Antibody Fv edits against a CsbD-like protein

The target is a bacterial CsbD-like domain-containing protein, possibly a single domain of it.

Target sequence: MNWDQAEGKWDQLKGEAQKQWGKLTGDDVEQAKGNREQLAGKLQERYGHSKEEAQREVDDWIARH

Starting Fv, numbered sequentially along each chain: VH: QVQLVQSGAEVKKPGSSVKVSCKASGGSLSDGNVSWVRQAPGQGLEWMGWIIPSEDRTNYAQKFQGRVIITADESSNTAYMELNSLKSEDTAVYYCAKRQWLKPKNGKGSYVLVIAIWGQGTMVTVSS VL: DIVLTQTPLSLPVSLGDQASISCRSSQSVPPGAPNGDLHWYLQKPGQSPKLLIYKASNRASGVPDRFSGSGSGTDFTLKISRVEAEDLGVYFCSQSFPGEGITFGAGTKLELK

This is the structural model for those sequences.
């Protein structure tokens, strides 16, 4: 799946994101709205990731869906 | 293949400061965060803080806020931890640590970041 | 503040025994995602900690299959099916919580009777 598809399907995907990233709050997941940069930004905040680490992780995850 | 090598043991007097170095080899220090963790003799592990060198962004444990300064020099691939106003209770082994990307064997290809790379430790003894 | 409570703090064993170590978190890692980033480390005397198990149940590279981890929510367990001499040392659980802090349990010393 690409990120444009993720934005259109976020209501279906956000439960999987919640399972994947247990440190994200429900509000974090809702605010991400299937947007790559928004979701990566939440990982930077909650996991102490660098921008590059967060982007790699979210890209790896979406590629598997 | 990332290895972390720390500076040598130090003996300090109360009220002084110590600065411990942590040099990375086999990979860039800038690829993520670097944590500092200490262990008093016979005690458990205590996280002090981390730095993201590429962003010069730090986070300190509340206990050490105001006494700890974590820095990095990307050109020398080295992180530093400075602890000020030393007390005898600061006697400990100080570790730097980095996360490694790990892939669960039974996972569906998702990588995770987990602290798995530790420096050898630096003993800091604070005594009168 | 998240507290990790390990039990027991000392676990005397004979070689070949099964060993079981508990780690309980004071909070579940956030609502809707009960699995924590719960990891296990072994520290031998004079050595740095070594990762054994990550994300509750995944063995790190080179870790023998006699080690297993389980649990979710607040309750996690590390088991050793047959203790060998090289398994002696102190076991720590570790969890990070929202806001990027890292918490360690106090440790469980696995030692000979």
């Amino acid at each position: 799946m690409n990120w444009d598809q993720a934005e259109g399907k976020w209501d279906q995907l956000k439960g999987e994101a919640q399972k994947q990233w247990g440190k994200l709050t429900g509000d974090d997941v809702e605010q991400a709205k299937g947007n790559r940069e928004q979701l990566a930004g939440k990982l930077q905040e909650r996991y102490g990731h660098s921008k590059e680490e967060a982007q790699r992780e979210v890209d790896d995850w979406i590629a598997r869906h | 293949q990332v290895q972390l090598v720390q500076s040598g043991a130090e003996v300090k007097k109360p009220g002084s400061s110590v600065k411990v170095s942590c040099k990375a080899s086999g990979g860039s220090l800038s690829d993520g965060n670097v944590s500092w963790v200490r262990q008093a003799p016979g005690q458990g592990l205590e996280w002090m803080g981390w730095i993201i060198p590429s962003e010069d962004r730090t986070n300190y444990a509340q206990k050490f806020q105001g006494r700890v300064i974590i820095t990095a020099d990307e050109s020398s691939n080295t992180a530093y931890m400075e602890l000020n106003s030393l007390k005898s209770e600061d006697t400990a082994v100080y570790y730097c640590a980095k996360r490694q990307w790990l892939k669960p064997k039974n996972g569906k290809g998702s990588y995770v970041l987990v602290i798995a790379i530790w420096g050898q430790g630096t003993m800091v003894t604070v005594s009168s | 503040d998240i507290v990790l409570t390990q039990t027991p703090l000392s676990l005397p064993v004979s070689l070949g025994d099964q060993a079981s170590i508990s780690c309980r978190s004071s909070q579940s890692v956030p609502p809707g995602a009960p699995n924590g980033d719960l990891h296990w480390y072994l520290q031998k005397p004079g050595q740095s900690p070594k990762l054994l198990i990550y994300k509750a149940s995944n063995r790190a590279s080179g870790v023998p299959d006699r080690f297993s981890g389980s649990g979710s929510g607040t309750d996690f367990t590390l088991k050793i099916s047959r203790v060998e001499a090289e398994d002696l040392g102190v076991y720590f659980c570790s969890q990070s919580f929202p806001g990027e802090g890292i918490t360690f349990g106090a440790g469980t010393k696995l030692e000979l009777k």

All structures and binding outcomes here are computer predictions, and none is a measurement.

Trial 1. With VH Asn33 to Asp (CDR-H1) and VL Ala33 to Val (CDR-L1), predicted binding is much weaker than for the starting design, our first reference. VH Asn33 hydrogen-bonds to the backbone of target Gly48, while VL Ala33 only grazes target Lys19 and Gly22. The variant has no reliable pose. Asp lacks the amide hydrogen-bond donor of Asn, a plausible cause, though Val may contribute.

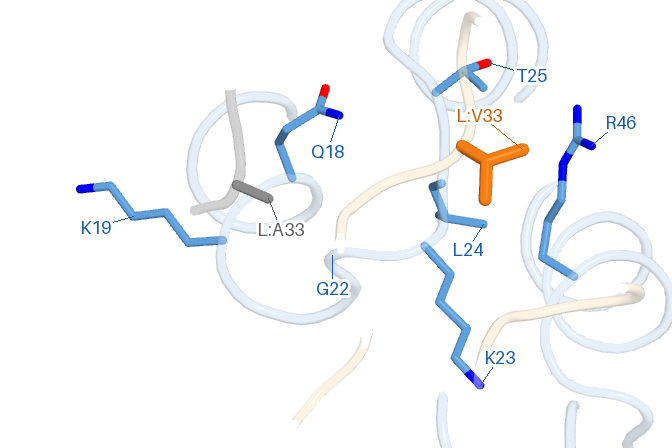
VL Ala33 to Val, overlaid on the reference pose near target Lys19 and Gly22, with the old side chain gray, the new one orange and target residues blue. These views use one predicted model apiece and draw its polar contacts as dashes; the text follows the consensus of the predictions, so the two can differ.

Trial 2. VH Arg99 to Gly and VH Ser110 to Leu, both in CDR-H3, are together predicted to be very harmful. In the reference, Arg99 hydrogen-bonds to target His49 and the backbone of Tyr47 and Gly48, and forms a salt bridge with target Glu53. Ser110 hydrogen-bonds to target Arg64. Neither new side chain can make such bonds, and the model cannot place the variant with confidence. Losing the Arg99 network is the likelier cause.

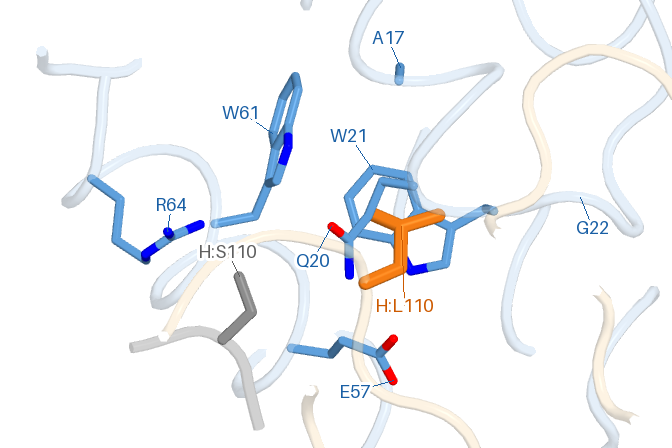
VH Ser110 to Leu, overlaid on the reference pose near target Gln20, Trp61 and Arg64.

Trial 3. VH Asp31 to Gly (CDR-H1) with VL Asp37 to Glu (CDR-L1) leaves predicted binding about the same. Gly31 removes a negative charge near target Glu52 and bonds through its backbone to target Ser50. The longer Glu37 packs against target Lys23 and Tyr47, which Asp only brushed, and hydrogen-bonds to that tyrosine. Meanwhile VH Lys108 loses its backbone bond to target Arg64, perhaps offsetting the gains. Neither edit is kept.

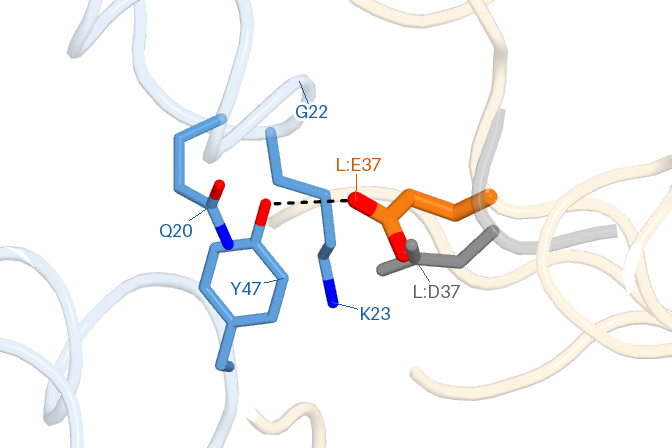
VL Asp37 to Glu, beside target Lys23 and Tyr47.

Trial 4. After VH Gly32 to Pro (CDR-H1) and VL Pro30 to Lys (CDR-L1), the Fv is predicted to bind far more weakly. VH Gly32 lies at the edge of contact with target Ser50 and Glu53, and VL Pro30 rests on target Gly22 and Lys23. No dependable pose emerges. Proline may distort CDR-H1, or the new lysine may repel target Lys23.

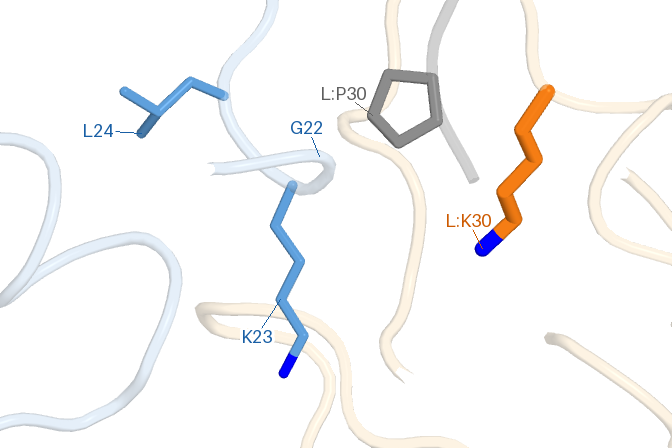
VL Pro30 to Lys, overlaid on the reference pose near target Gly22 and Lys23.

Trial 5. The predicted effect of VH Ile52 to Gln and VH Arg57 to Ile, both in CDR-H2, is strongly negative. These positions hold one target loop: Ile52 packs against its Ser50, and Arg57 hydrogen-bonds to its His49 backbone. The variant's pose is too uncertain to read, but trading a nonpolar contact for a polar one while removing a hydrogen-bond donor could loosen that hold.

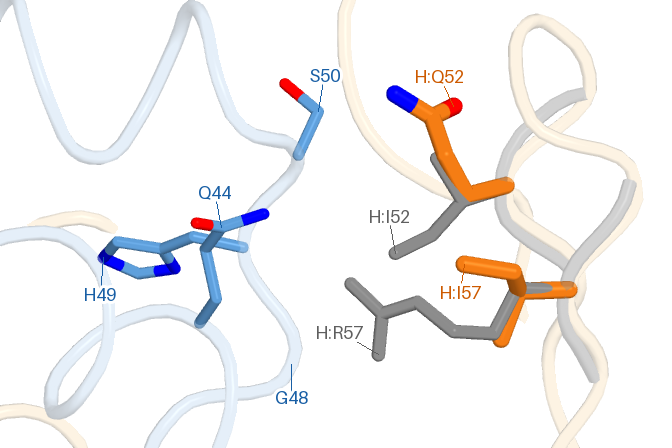
VH Ile52 to Gln and VH Arg57 to Ile, overlaid on the reference pose near target His49 and Ser50.

Trial 6. VH Ile52 to Val (CDR-H2) and VL Gly99 to Ala (CDR-L3) make predicted binding stronger. The smaller Val still packs against target Ser50, and Ala comes lightly against target Lys23 and Arg46, where Gly made no lasting contact. VH Arg57 now also packs on target Gln44 and bonds to its backbone, and VH Asp31 no longer crowds target Glu52. The benefit may come from this resettling. Both edits enter the new reference.

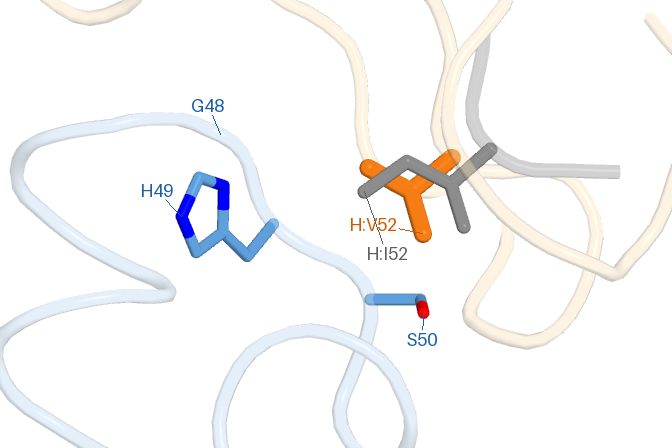
VH Ile52 to Val, beside target Gly48, His49 and Ser50.

Trial 7. Pairing VH Trp101 to Asp (CDR-H3) with VL Ala33 to Trp (CDR-L1) is predicted to be harmful. VH Trp101 lies across target Glu53, Arg56 and Glu57, whereas Asp offers only a salt bridge to Arg56. VL Trp33 gains a backbone bond to target Lys19, and VH Asp31 again nears target Glu52. A charge pair probably cannot replace the broad ring on this acidic stretch of helix.

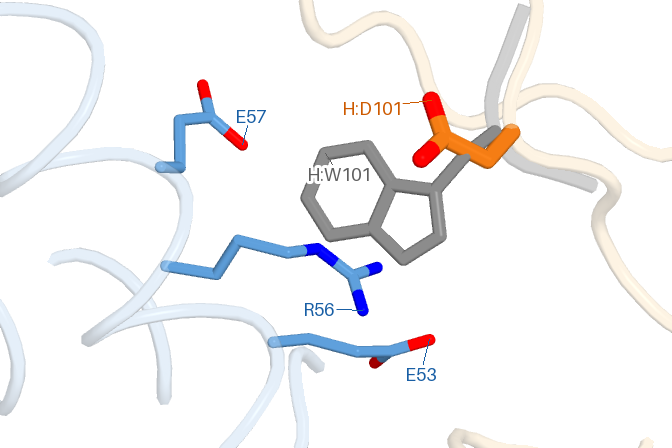
VH Trp101 to Asp, beside target Glu53, Arg56 and Glu57.

Trial 8. Predicted binding is weaker with VH Leu113 to Val (CDR-H3) and VL Phe97 to Tyr (CDR-L3). Leu113 packs against target His49 and Glu53, but the shorter Val reaches only His49. VH Trp101 also slips off target Glu53, and VH Arg57 stops packing on target Gln44. Since VL position 97 just skims target Lys23 with either ring, the lost packing is the more likely explanation.

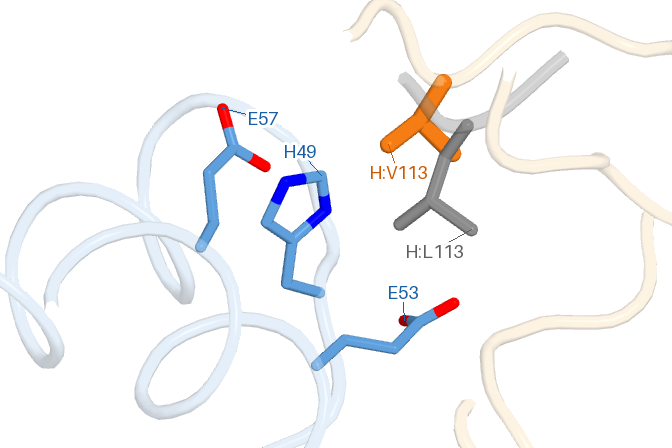
VH Leu113 to Val, beside target His49 and Glu53.

Trial 9. A variant carrying VH Arg57 to His (CDR-H2) and VH Ser110 to Thr (CDR-H3) is predicted to bind more weakly. Arg57 bonds to the backbone of target Gln44 and His49, while the shorter histidine holds no stable contact. Thr110 keeps the hydrogen bond to target Arg64 and adds packing there, so suspicion falls on position 57.

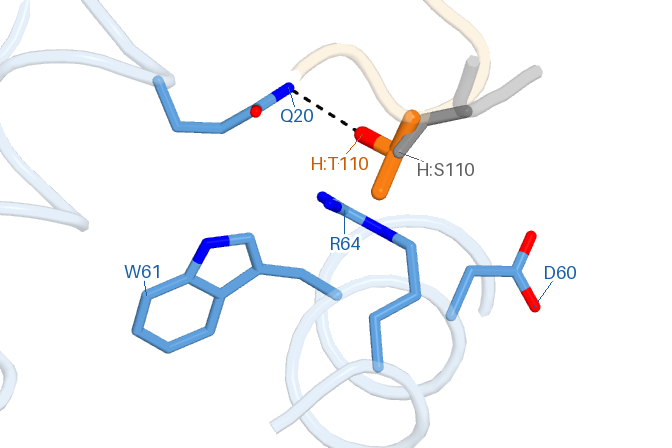
VH Ser110 to Thr, beside target Gln20 and Arg64.

Trial 10. For VH Ser110 to Arg (CDR-H3) with VL Pro98 to Gly (CDR-L3), the predicted effect is positive. Arg110 gives up the serine's hydrogen bond to target Arg64, but packs against target Gln20 and Arg64 and forms a salt bridge with target Glu57. These gains may outweigh the like charge of Arg64. Pro98 has no steady contact in the reference, while Gly lightly meets target Lys23, Arg46 and Tyr47, perhaps letting the loop settle closer. This variant becomes the reference.

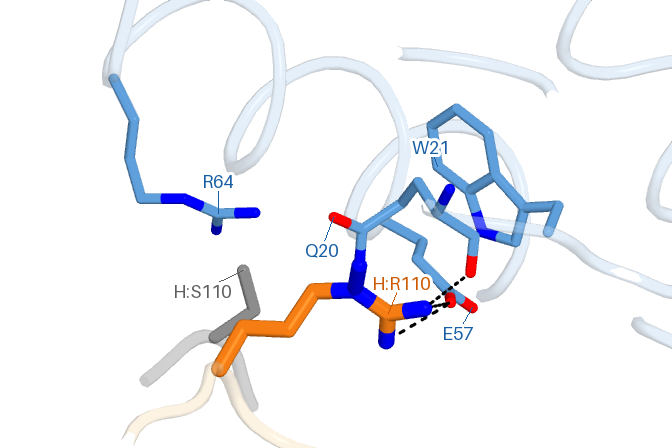
VH Ser110 to Arg, beside target Gln20, Glu57 and Arg64.

Trial 11. VH Asp31 to Asn (CDR-H1) together with VL Phe97 to Leu (CDR-L3) is predicted to be helpful. Both old residues make only glancing contact. Asn31 packs against target Glu52 and bonds through its backbone to target Ser50, plausibly because a neutral amide can approach a glutamate more easily. Leu97 adds a backbone bond to target Lys23, though VH Arg99 loses its bond to target Gly48. Either edit could be responsible, and both pass into the reference.

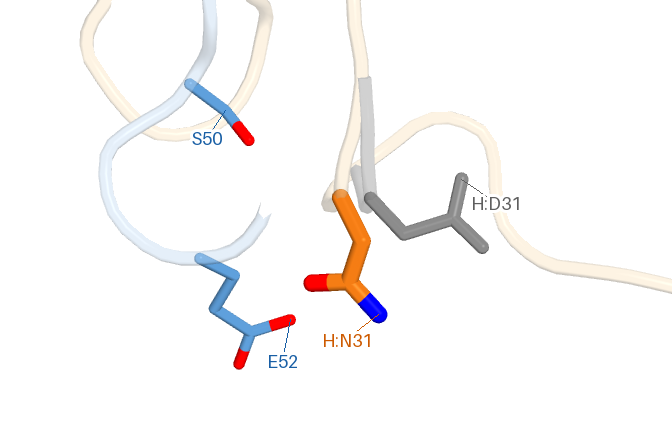
VH Asp31 to Asn, beside target Ser50 and Glu52.

Trial 12. VH Arg57 to Leu (CDR-H2) and VH Arg110 to Lys (CDR-H3) give weaker predicted binding. Leu cannot supply the side-chain bonds to the backbone of target Gln44 and His49, and it drops out of contact. In the current reference, Arg110 hydrogen-bonds to target Gln20 and packs on it and Arg64, whereas Lys keeps only the Arg64 packing. Both losses may matter, but position 57 echoes trials 5 and 9.

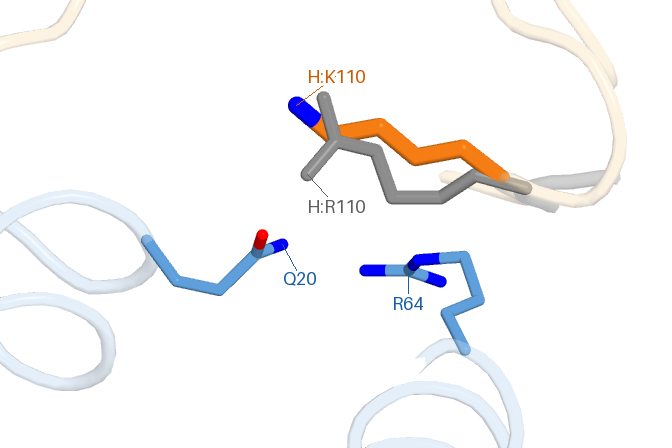
VH Arg110 to Lys, beside target Gln20 and Arg64.

Trial 13. The combination of VH Asn31 to Thr (CDR-H1) and VH Glu55 to Asp (CDR-H2) is predicted to be harmless, with no clear gain. Thr31 reproduces the contacts of Asn with target Ser50 and Glu52. The shorter Asp55 loses hydrogen bonds to target Gln44 and the Lys51 backbone, while VH Arg99 regains its bond to target Gly48. The Glu55 bonds therefore seem dispensable here. The reference is unchanged.

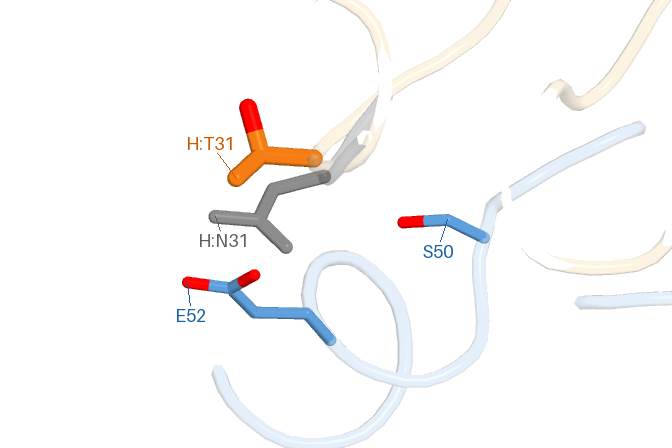
VH Asn31 to Thr, beside target Ser50 and Glu52.

Trial 14. Predicted binding is far weaker after VH Tyr111 to Arg (CDR-H3) and VL Gly98 to Asp (CDR-L3). Tyr111 only brushes target Arg56, while Arg brings a like charge near it and forms a salt bridge with target Asp60. Asp98 presses against target Lys23 and Tyr47, which Gly scarcely touched. Repulsion or lost loop flexibility could contribute, but the contacts do not explain so large a drop.

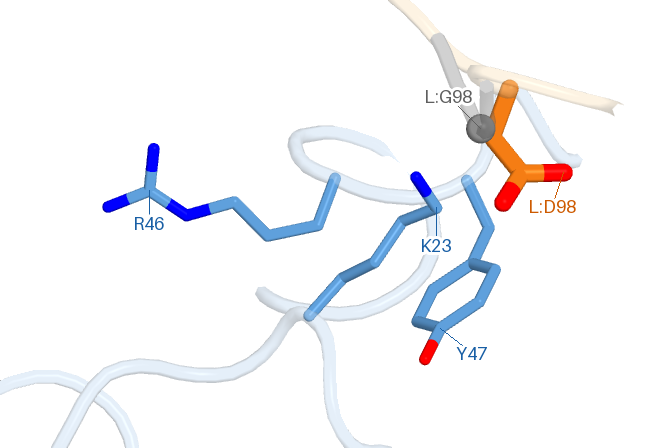
VL Gly98 to Asp, beside target Lys23, Arg46 and Tyr47.

Trial 15. With VH Arg110 to Ser (CDR-H3) and VL Pro30 to Asp (CDR-L1), the Fv is predicted to bind about as tightly as the reference. Ser110 exchanges the arginine's contacts for hydrogen bonds to target Asp60 and Arg64. Asp30 stays against target Gly22 and forms a salt bridge with target Lys23, as VL Asp37 now does too. VL Ala99 loses its packing on target Tyr47. Gains and losses may cancel, and neither edit is retained.

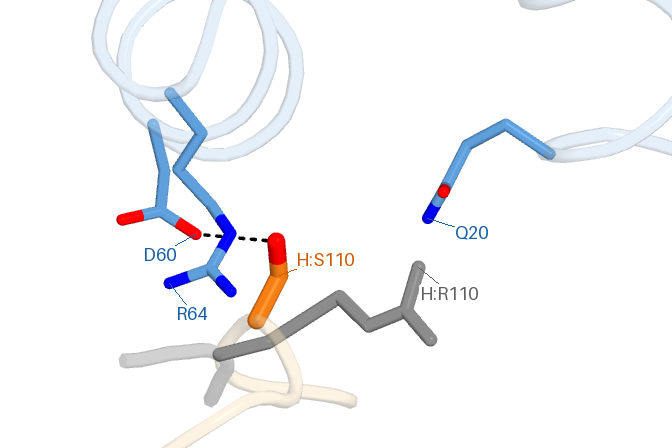
VH Arg110 to Ser, beside target Gln20, Asp60 and Arg64.

Trial 16. The predicted effect of VL Gly32 to Glu (CDR-L1) and VL Ala99 to Ser (CDR-L3) is negative. Where Gly32 only grazed target Lys19, Glu packs on target Trp21 and Tyr47, hydrogen-bonds to Tyr47 and the Gly22 backbone, and pairs with Lys23. Ser99 keeps the backbone bond that Ala now makes to target Arg46, but loses its packing on Arg46 and Tyr47. VH Arg110 also stops packing on target Gln20. The new polar contacts may not repay the lost packing and the cost of shedding water.

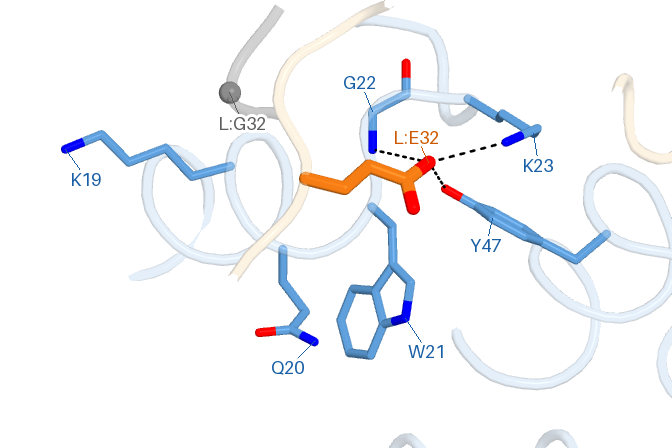
VL Gly32 to Glu, with the old binder overlaid on the new pose, near target Trp21, Gly22, Lys23 and Tyr47.

Trial 17. VH Asn31 to Lys (CDR-H1) with VL Ala99 to Phe (CDR-L3) is predicted to be very harmful. Lys31 loses the backbone bond to target Ser50 and the packing on target Glu52, and makes no salt bridge in return. Phe99 loses both the backbone bond and the packing of Ala, only brushing target Arg46. Both side chains may be too large for their sites.

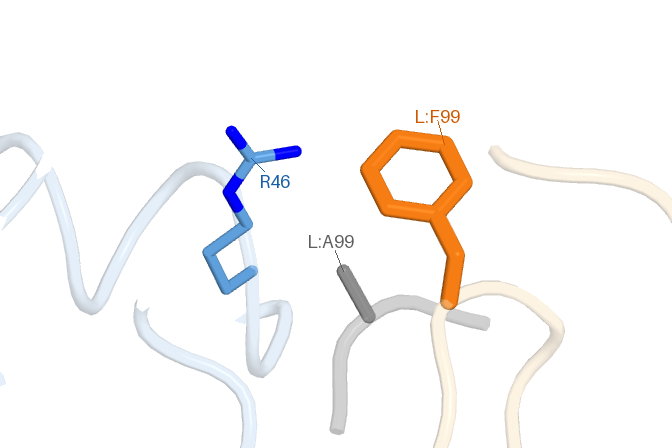
VL Ala99 to Phe, with the old binder overlaid on the new pose, near target Arg46.

The best design is the one from trial 11, with a confidently modelled interface and much stronger predicted binding than the start. It carries VH Asp31 to Asn, Ile52 to Val and Ser110 to Arg, and VL Phe97 to Leu, Pro98 to Gly and Gly99 to Ala.

Final Fv: VH: QVQLVQSGAEVKKPGSSVKVSCKASGGSLSNGNVSWVRQAPGQGLEWMGWIVPSEDRTNYAQKFQGRVIITADESSNTAYMELNSLKSEDTAVYYCAKRQWLKPKNGKGRYVLVIAIWGQGTMVTVSS VL: DIVLTQTPLSLPVSLGDQASISCRSSQSVPPGAPNGDLHWYLQKPGQSPKLLIYKASNRASGVPDRFSGSGSGTDFTLKISRVEAEDLGVYFCSQSLGAEGITFGAGTKLELK

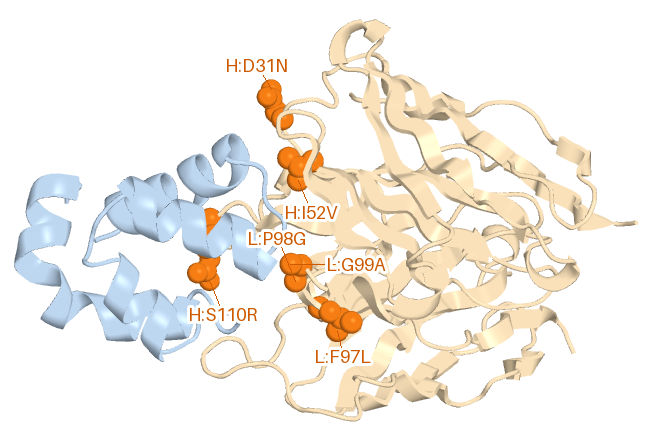
The final complex, with the target pale blue, the binder pale orange and side chains that differ from the start as orange spheres.

Because the edits come in pairs, preferences at single positions are inferences. The predictions favor a hold on the target from Gln44 to Glu57, centered on its Gly48 to Ser50 loop. VH Asn33, Arg57 and Arg99 supply hydrogen-bond donors to the target backbone, and Arg99 also pairs with target Glu53. VH Trp50 and a branched nonpolar residue at VH 52 pack on the loop, while VH Trp101 and Leu113 provide the bulk to cover target Glu53 and its neighbors.

Around this core, the predictions favor a modest, neutral side chain such as Asn or Thr at VH 31. In CDR-L3 they favor VL Leu97, Gly98 and Ala99, which bring the backbone close to target Lys23 and Arg46. VH 110 accepts Arg, or Ser when paired with VL Asp30.

The changes to avoid are removing the core donors, shrinking VH Trp101 or Leu113, and putting bulk at VH 31 or VL 99. Added charge also calls for caution, since several variants gain a salt bridge and are still predicted to bind more weakly.